Engineer: The target is a TIGR00725 family protein, with this sequence: MRKVIVSIIGPSQPSKEVAETAYQVGKLVGARGWVLLSGGRTGVAEWASRGAKESGGLTVGVLPEATPESANPYIDIAIPSGMHEARNFIVVNAADAVIAIGTSFGTISEMAMALRIGKFMVGLHIPKPFILPVREVDSPEEAVSIVAEYLEGRKR

The starting minibinder is: MNLAEKRVLYKKELKEAPKEKLKDKFISQIIGLGFQVESEEDEKEAMEIYLELYKIYEERLKQ

The two are predicted to dock like this:
């Protein structure tokens, strides 16, 4: 079986609380042996990638540019797409599950992509204004546990 | 099409969309705005447009 891919989406300039949540989610994703996928740049992507790498997980970044130089230092595999913001479809579409952490307009747009594609998605720190349907959870542990439960159901 | 042009067009489209297509139109507009967001300034402008569209969308749901 191919490795499970969990995509992390979230703001490039998160609050301290959102950044800490991203880091903890990353650690849990890595500890489960899942690949952590992100846009590969700053903020939530960086904090989650750091967490995953510290737990021995594999981290992948799909970058907007045609070169890998903007990848954050915690990306193991940098994929330079050259597609600019359209590359976010790759980040979302490759996922077996999506975890959204915090909001920014960029994150709202990626959540809309996940809904359009029909990806399983859970959210942490999703304050108003936000009206798109998302399963909100209260902790990194709950988010990762729900994803694990979902993935086990798919095996059957 | 830049964010300013999308602001005008998207508001018109959302006001005119058939109710059965309203959600799909709104989702497509959010995605389309995202393609124009490369800077912090773009982020703020896109968020403003999103909030304006959300207001129209919410009002249309009440009709």
């Amino acid at each position: 079986m191919r490795k499970v891919i969990v995509s992390i989406i979230g703001p490039s300039q998160p609050s301290k609380e959102v950044a800490e949540t991203a880091y903890q989610v990353g650690k849990l994703v890595g500890a489960r042996g899942w690949v952590l996928l992100s846009g590969g740049r700053t903020g939530v992507a960086e904090w989650a990638s750091r967490g995953a790498k510290e737990s021995g997980g594999l981290t992948v970044g799909v970058l907007p540019e045609a070169t890998p130089e903007s990848a954050n230092p915690y990306i193991d595999i940098a994929i330079p797409s050259g597609m600019h913001e359209a590359r976010n479809f790759i980040v979302v579409n490759a996922a077996d599950a999506v975890i959204a952490i915090g909001t920014s307009f960029g994150t709202i747009s990626e959540m809309a992509m996940a809904l359009r594609i029909g990806k399983f998605m859970v959210g942490l720190h999703i304050p108003k204004p936000f009206i798109l349907p998302v399963r909100e959870v209260d902790s990194p542990e709950e988010a990762v546990s729900i994803v694990a439960e979902y993935l086990e159901g798919r095996k059957r | 099409m830049n964010l300013a042009e999308k602001r005008v067009l998207y508001k018109k489209e959302l006001k005119e969309a058939p109710k059965e297509k309203l959600k799909d139109k709104f989702i497509s507009q959010i995605i389309g705005l995202g393609f124009q967001v490369e800077s912090e300034e773009d982020e703020k402008e896109a968020m403003e447009i999103y909030l304006e569209l959300y207001k129209i969308y919410e009002e249309r749901l009440k009709q």

Analyst: Every structure and outcome here is computed rather than measured.

Engineer: True or false: A46E in the binder strengthens predicted binding.

Analyst: False; it gets far weaker. A46, on binder helix 3, rests against target F105, and the mutant has no reliable docked arrangement. A larger, charged side chain probably fits poorly beside that ring.

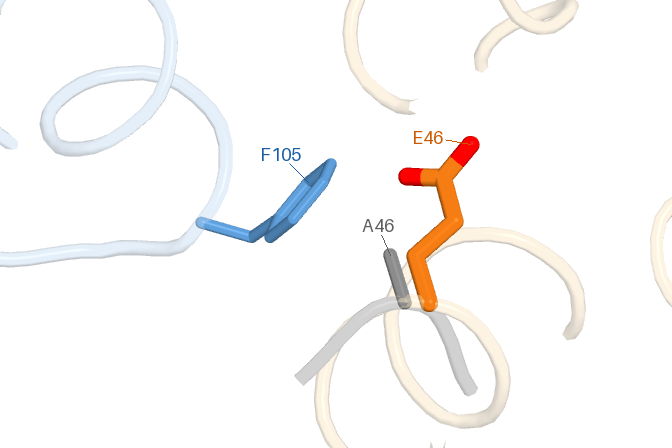
A46E beside target F105, with the old side chain gray, the new one orange and target residues blue. Here and below, any dashes link polar atoms that lie close in one sampled model; the text follows the consensus of the predictions, so the two can differ.

Engineer: Is binding predicted to be worse or better with I30F/I31V?

Analyst: Far worse. On binder helix 2, I30 contacts target F105, I108, S109, A112 and L132, while I31 meets target F89, A112 and M113. The mutant cannot be placed with confidence. Phenylalanine may crowd the site or valine underfill it, but their effects can't be separated.

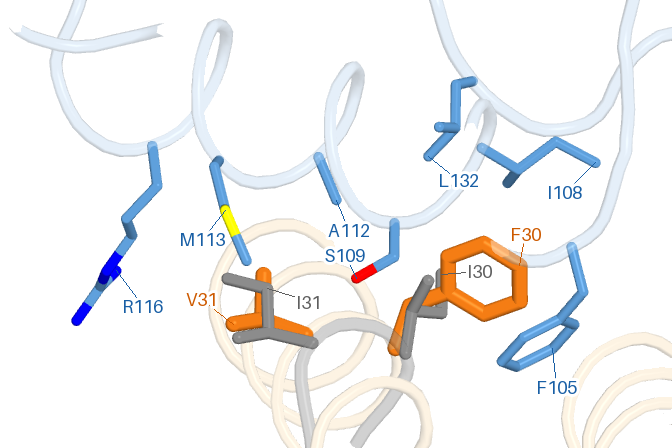
I30F/I31V with target F105, I108, A112 and M113.

Engineer: Does the modelled binder bind better with F26M/E43K?

Analyst: No, far worse. Binder position 26 keeps its contact with target I131. E43 hydrogen-bonds to target S104 and the backbone of F105 and G106, whereas lysine only grazes S12 and F105. Backbone NH groups suit a carboxylate, so lysine is the likelier cause, though it isn't tested alone.

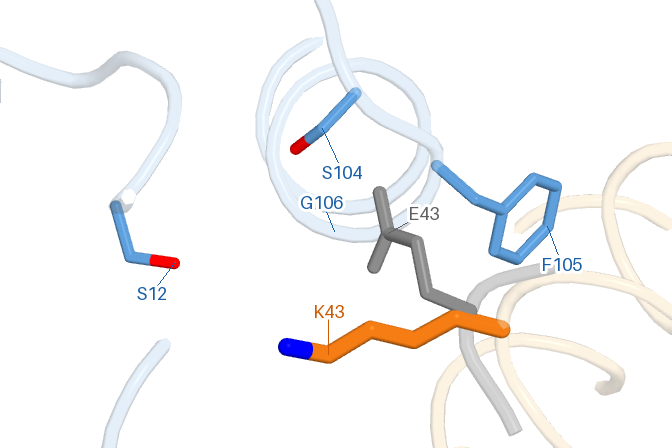
E43K with target S12, S104, F105 and G106.

Engineer: Which direction does predicted binding move with E40K?

Analyst: It stays about flat, so the baseline stands. Either residue, on binder helix 3, only brushes target Q13, which may explain why reversing the charge matters little. Binder E43 loses its packing against target F105 without evident cost.

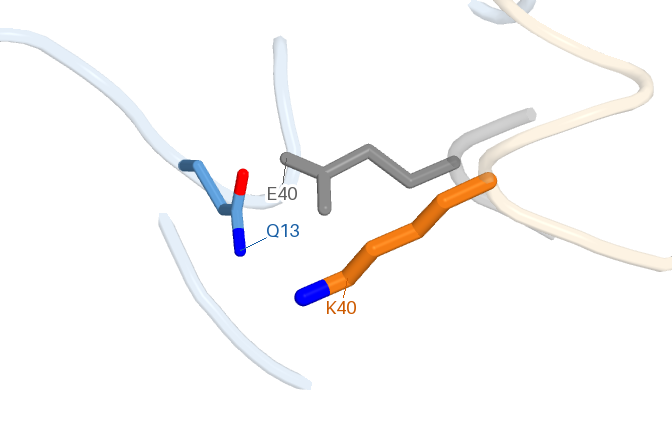
E40K near target Q13.

Engineer: What's Y50H likely to do to binding?

Analyst: Likely diminish it. Y50, on binder helix 3, lies against target F105 and I108. Histidine keeps F105 but trades I108 for I131. Its smaller, more polar ring probably covers this hydrophobic patch less well.

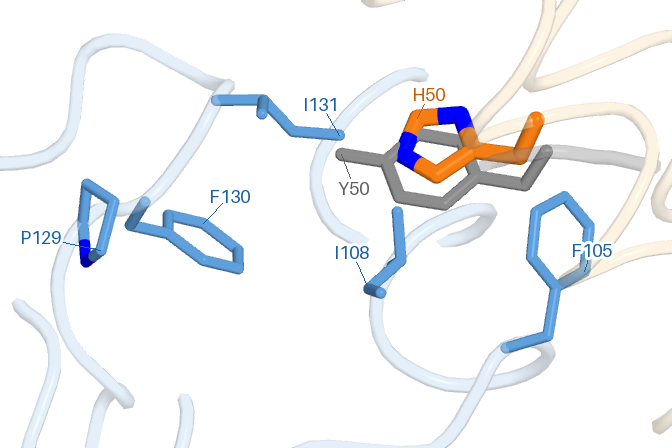
Y50H with target F105, I108 and I131.

Engineer: True or false: L33F strengthens predicted binding.

Analyst: False; it gets far weaker. Both side chains contact target F105 from helix 2. Binder F35 gains target M113 and binder E40 hydrogen-bonds to target Q13, but binder I31 and F35 both lose target F89. The bulkier ring may shift how the helix sits.

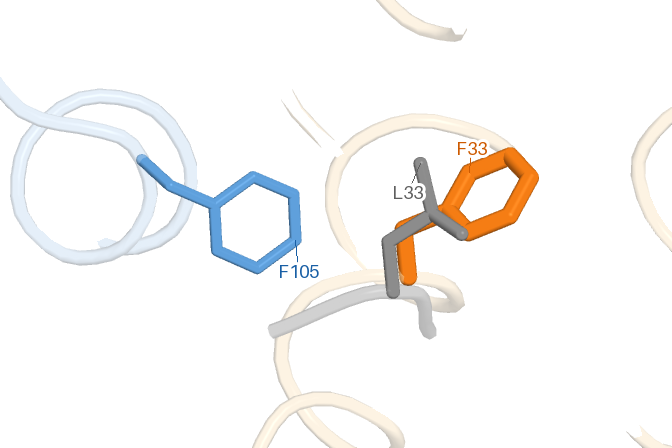
L33F beside target F105.

Engineer: Is binding expected to be worse or better with I27E?

Analyst: Worse. I27, on binder helix 2, leans on target A112 and R116. Glutamate only skims them and forms no salt bridge with the arginine. Nearby binder residues also lose target F89 and L132. Nonpolar packing seems more useful here than an opposite charge.

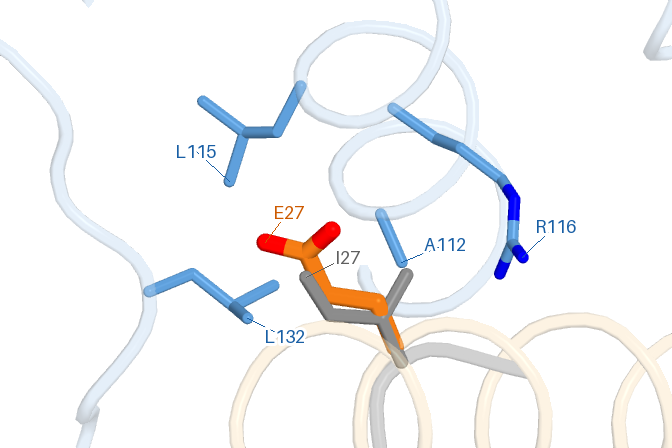
I27E with target A112, L115 and R116.

Engineer: Does the modelled binder bind better with E40Q?

Analyst: No, about the same, and the starting design remains the baseline. Like glutamate, glutamine makes only glancing contact with target Q13, so the charge appears dispensable.

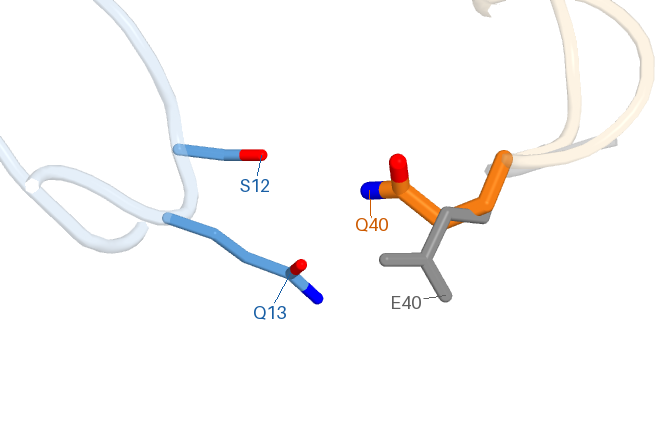
E40Q near target S12 and Q13.

Engineer: Which direction does predicted binding move with K15R/E43D?

Analyst: Upward, and this mutant becomes the baseline. Position 15, on binder helix 1, has no lasting target contact either way. D43 loses the hydrogen bond to target S104 but keeps those to the F105 and G106 backbone. Binder E40 now hydrogen-bonds to target S12 and lies against Q13. The shorter acid may seat this region better, but neither mutation is isolated.

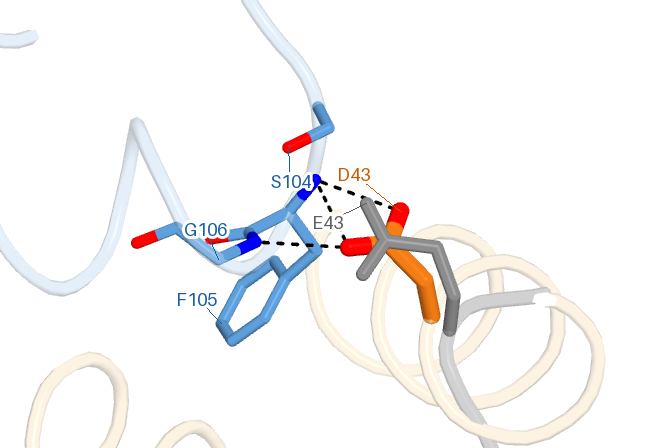
E43D with target S104, F105 and G106.

Engineer: What's I30L likely to do to binding?

Analyst: Likely enhance it, so it joins the baseline. Leucine gives up target I108 but keeps F105, A112 and a backbone hydrogen bond to S109. Binder F26 gains target L132, binder I27 regains target A112, and binder I31's backbone bonds to target S109. Branching farther from the backbone may let helix 2 settle more snugly.

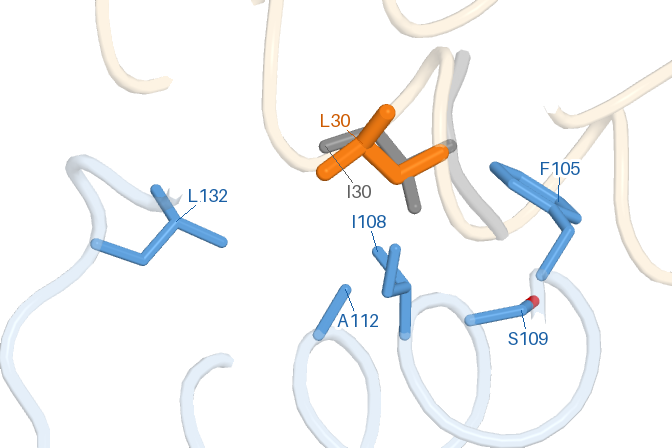
I30L with target F105, I108, S109 and A112.

Engineer: True or false: A46R strengthens predicted binding.

Analyst: False; it gets far weaker. Arginine still touches target F105, but binder L30 loses that ring, and the new contacts of binder F26 and I31 disappear. Since glutamate also fares badly, this spot probably lacks room for a long, charged side chain.

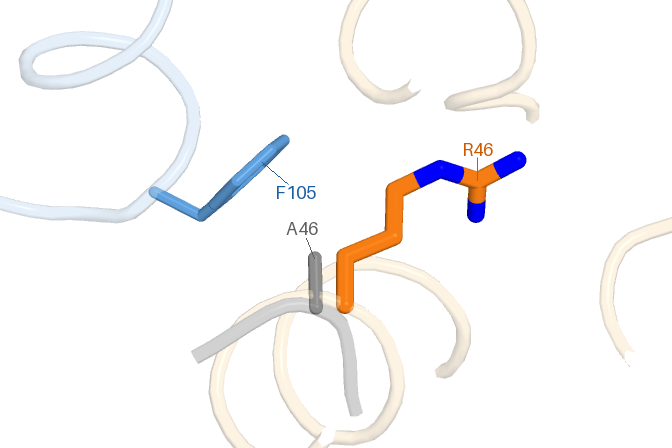
A46R beside target F105.

Engineer: Is binding predicted to be worse or better with E40D?

Analyst: Neither; it is essentially unchanged, so the baseline keeps E40. Aspartate replaces the hydrogen bond to target S12 with one to Q13, apparently an even trade.

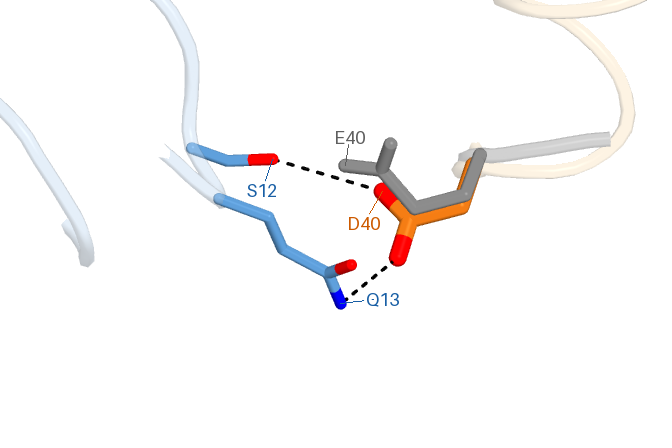
E40D with target S12 and Q13.

Engineer: Does the modelled binder bind better with F26Y?

Analyst: No, about the same, and F26 stays. On binder helix 2, phenylalanine contacts target I131 and L132, while tyrosine keeps only L132. Either ring seems adequate against this hydrophobic loop.

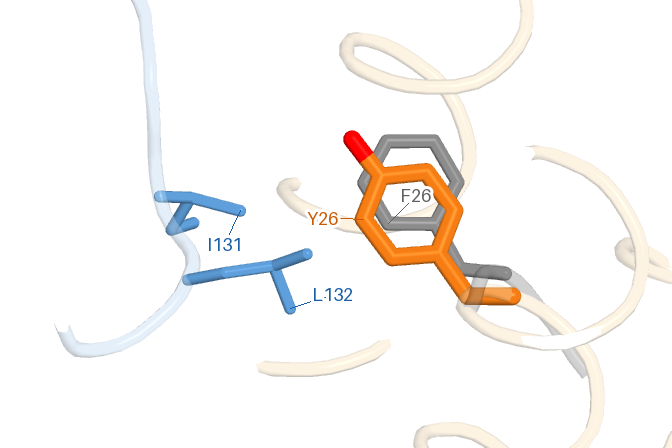
F26Y with target I131 and L132.

Engineer: Which direction does predicted binding move with Y54S?

Analyst: Upward, giving a new baseline. Y54, on binder helix 3, contacts target P129 and I131, while serine scarcely reaches I131. However, binder Y50 and E58 now meet I131, although binder F26 loses target L132. Removing the ring may let the target loop nestle against its neighbors.

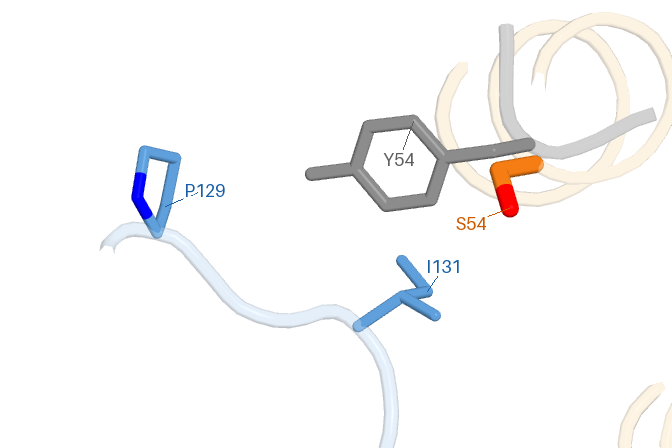
Y54S with target P129 and I131.

Engineer: What's E40S likely to do to binding?

Analyst: Likely nothing, so the baseline holds. Serine gives up both the hydrogen bond to target S12 and the contact with Q13, suggesting that they contribute little.

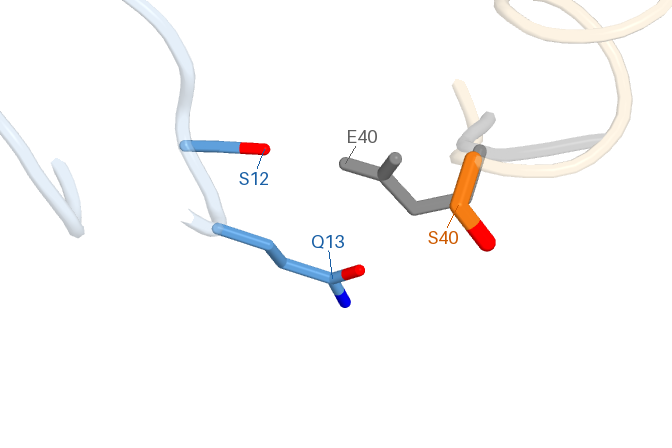
E40S near target S12 and Q13.

Engineer: True or false: Y50R strengthens predicted binding.

Analyst: False; it gets far weaker. Tyrosine spans target F105, I108 and I131, while arginine keeps only F105. Binder Y57 also loses I131, and a new salt bridge between binder D24 and target R116 doesn't compensate. As with histidine, poorer hydrophobic coverage is a plausible cause.

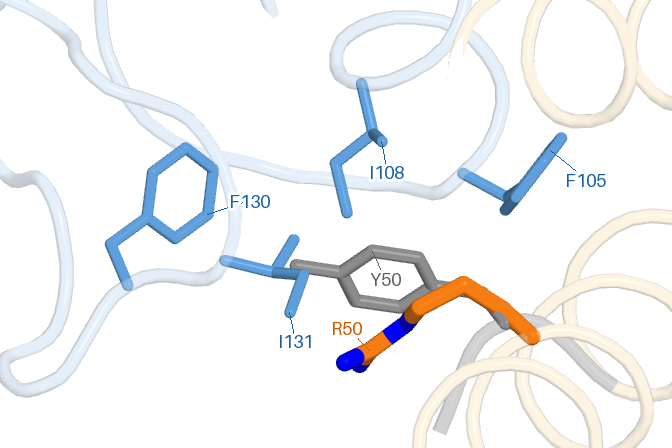
Y50R with target F105, I108 and I131.

Engineer: Is binding expected to be worse or better with L30M?

Analyst: Neither; L30 stays in the baseline. Methionine keeps target F105 and the backbone bond to S109 but loses A112 and L132. Binder F26 picks up L132, perhaps offsetting the loss.

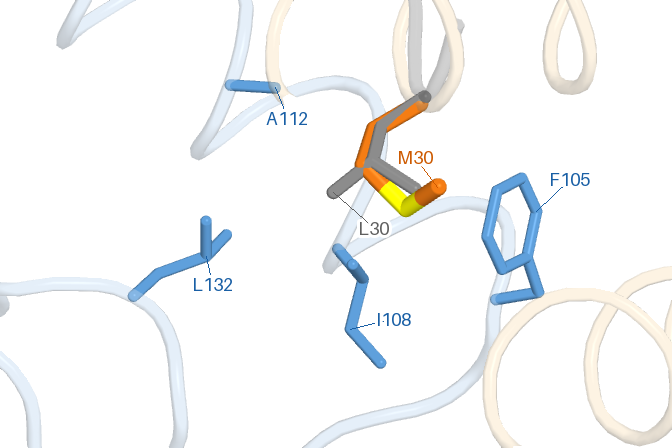
L30M with target F105, A112 and L132.

Engineer: Does the modelled binder bind better with I31W/V37N?

Analyst: No, far worse. Tryptophan keeps target M113 and R116 and reaches F89 and I117, but loses A112. In the binder's loop, V37 rests on target F105, which asparagine hardly touches. Binder L30 loses F105 too, and binder E40 loses target S12 and Q13. Added bulk, lost hydrophobic contact or both could be responsible.

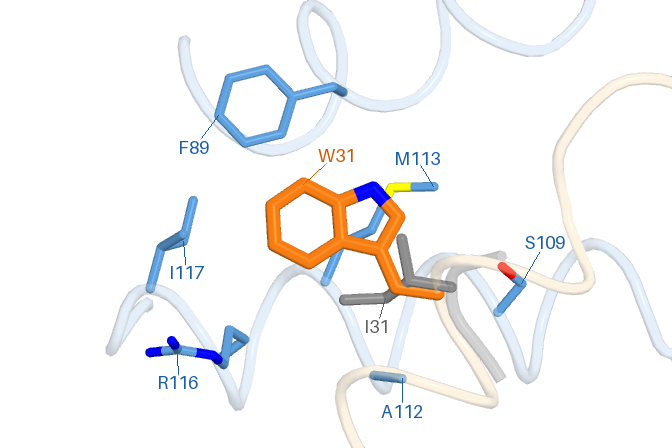
I31W with target F89, A112, M113, R116 and I117.

Engineer: Which design is best overall?

Analyst: The one carrying K15R/I30L/E43D/Y54S, predicted to bind far better than the start and with a confidently modelled interface: MNLAEKRVLYKKELREAPKEKLKDKFISQLIGLGFQVESEEDDKEAMEIYLELSKIYEERLKQ

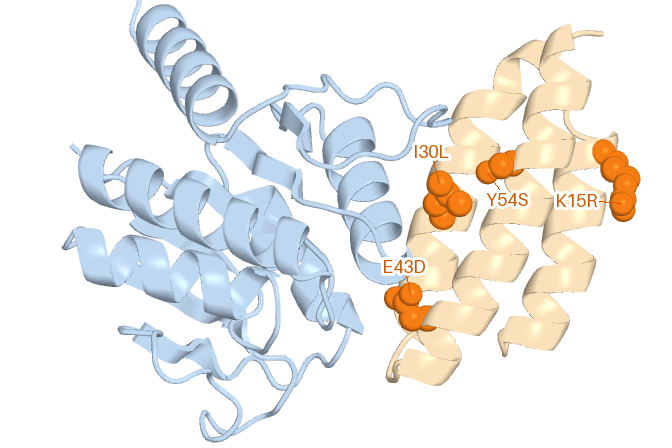
The final complex, with the target pale blue, the binder pale orange and the changed side chains as orange spheres.

Engineer: What does this target want from a binder?

Analyst: The predictions favor a close-fitting hydrophobic surround for target F105, built from binder L30, L33, V37, A46, M47 and Y50. Position 46 does best as small alanine, 50 as tyrosine, 33 as leucine, and 30 as leucine or methionine. Binder I27 and I31 supply aliphatic cover for target A112, M113 and R116.

They also favor an acid at binder 43, aspartate in the best design, facing the backbone of target F105 and G106. Near target I131 and L132, either phenylalanine or tyrosine serves at binder 26, and serine beats tyrosine at 54. Binder 40 tolerates every polar residue tried.

The predictions argue against long, charged side chains at binder 46, glutamate at 27, phenylalanine at 33, and histidine or arginine at 50. Lysine at 43, phenylalanine at 30, valine or tryptophan at 31, and asparagine at 37 are also suspect, though each appears only alongside another mutation.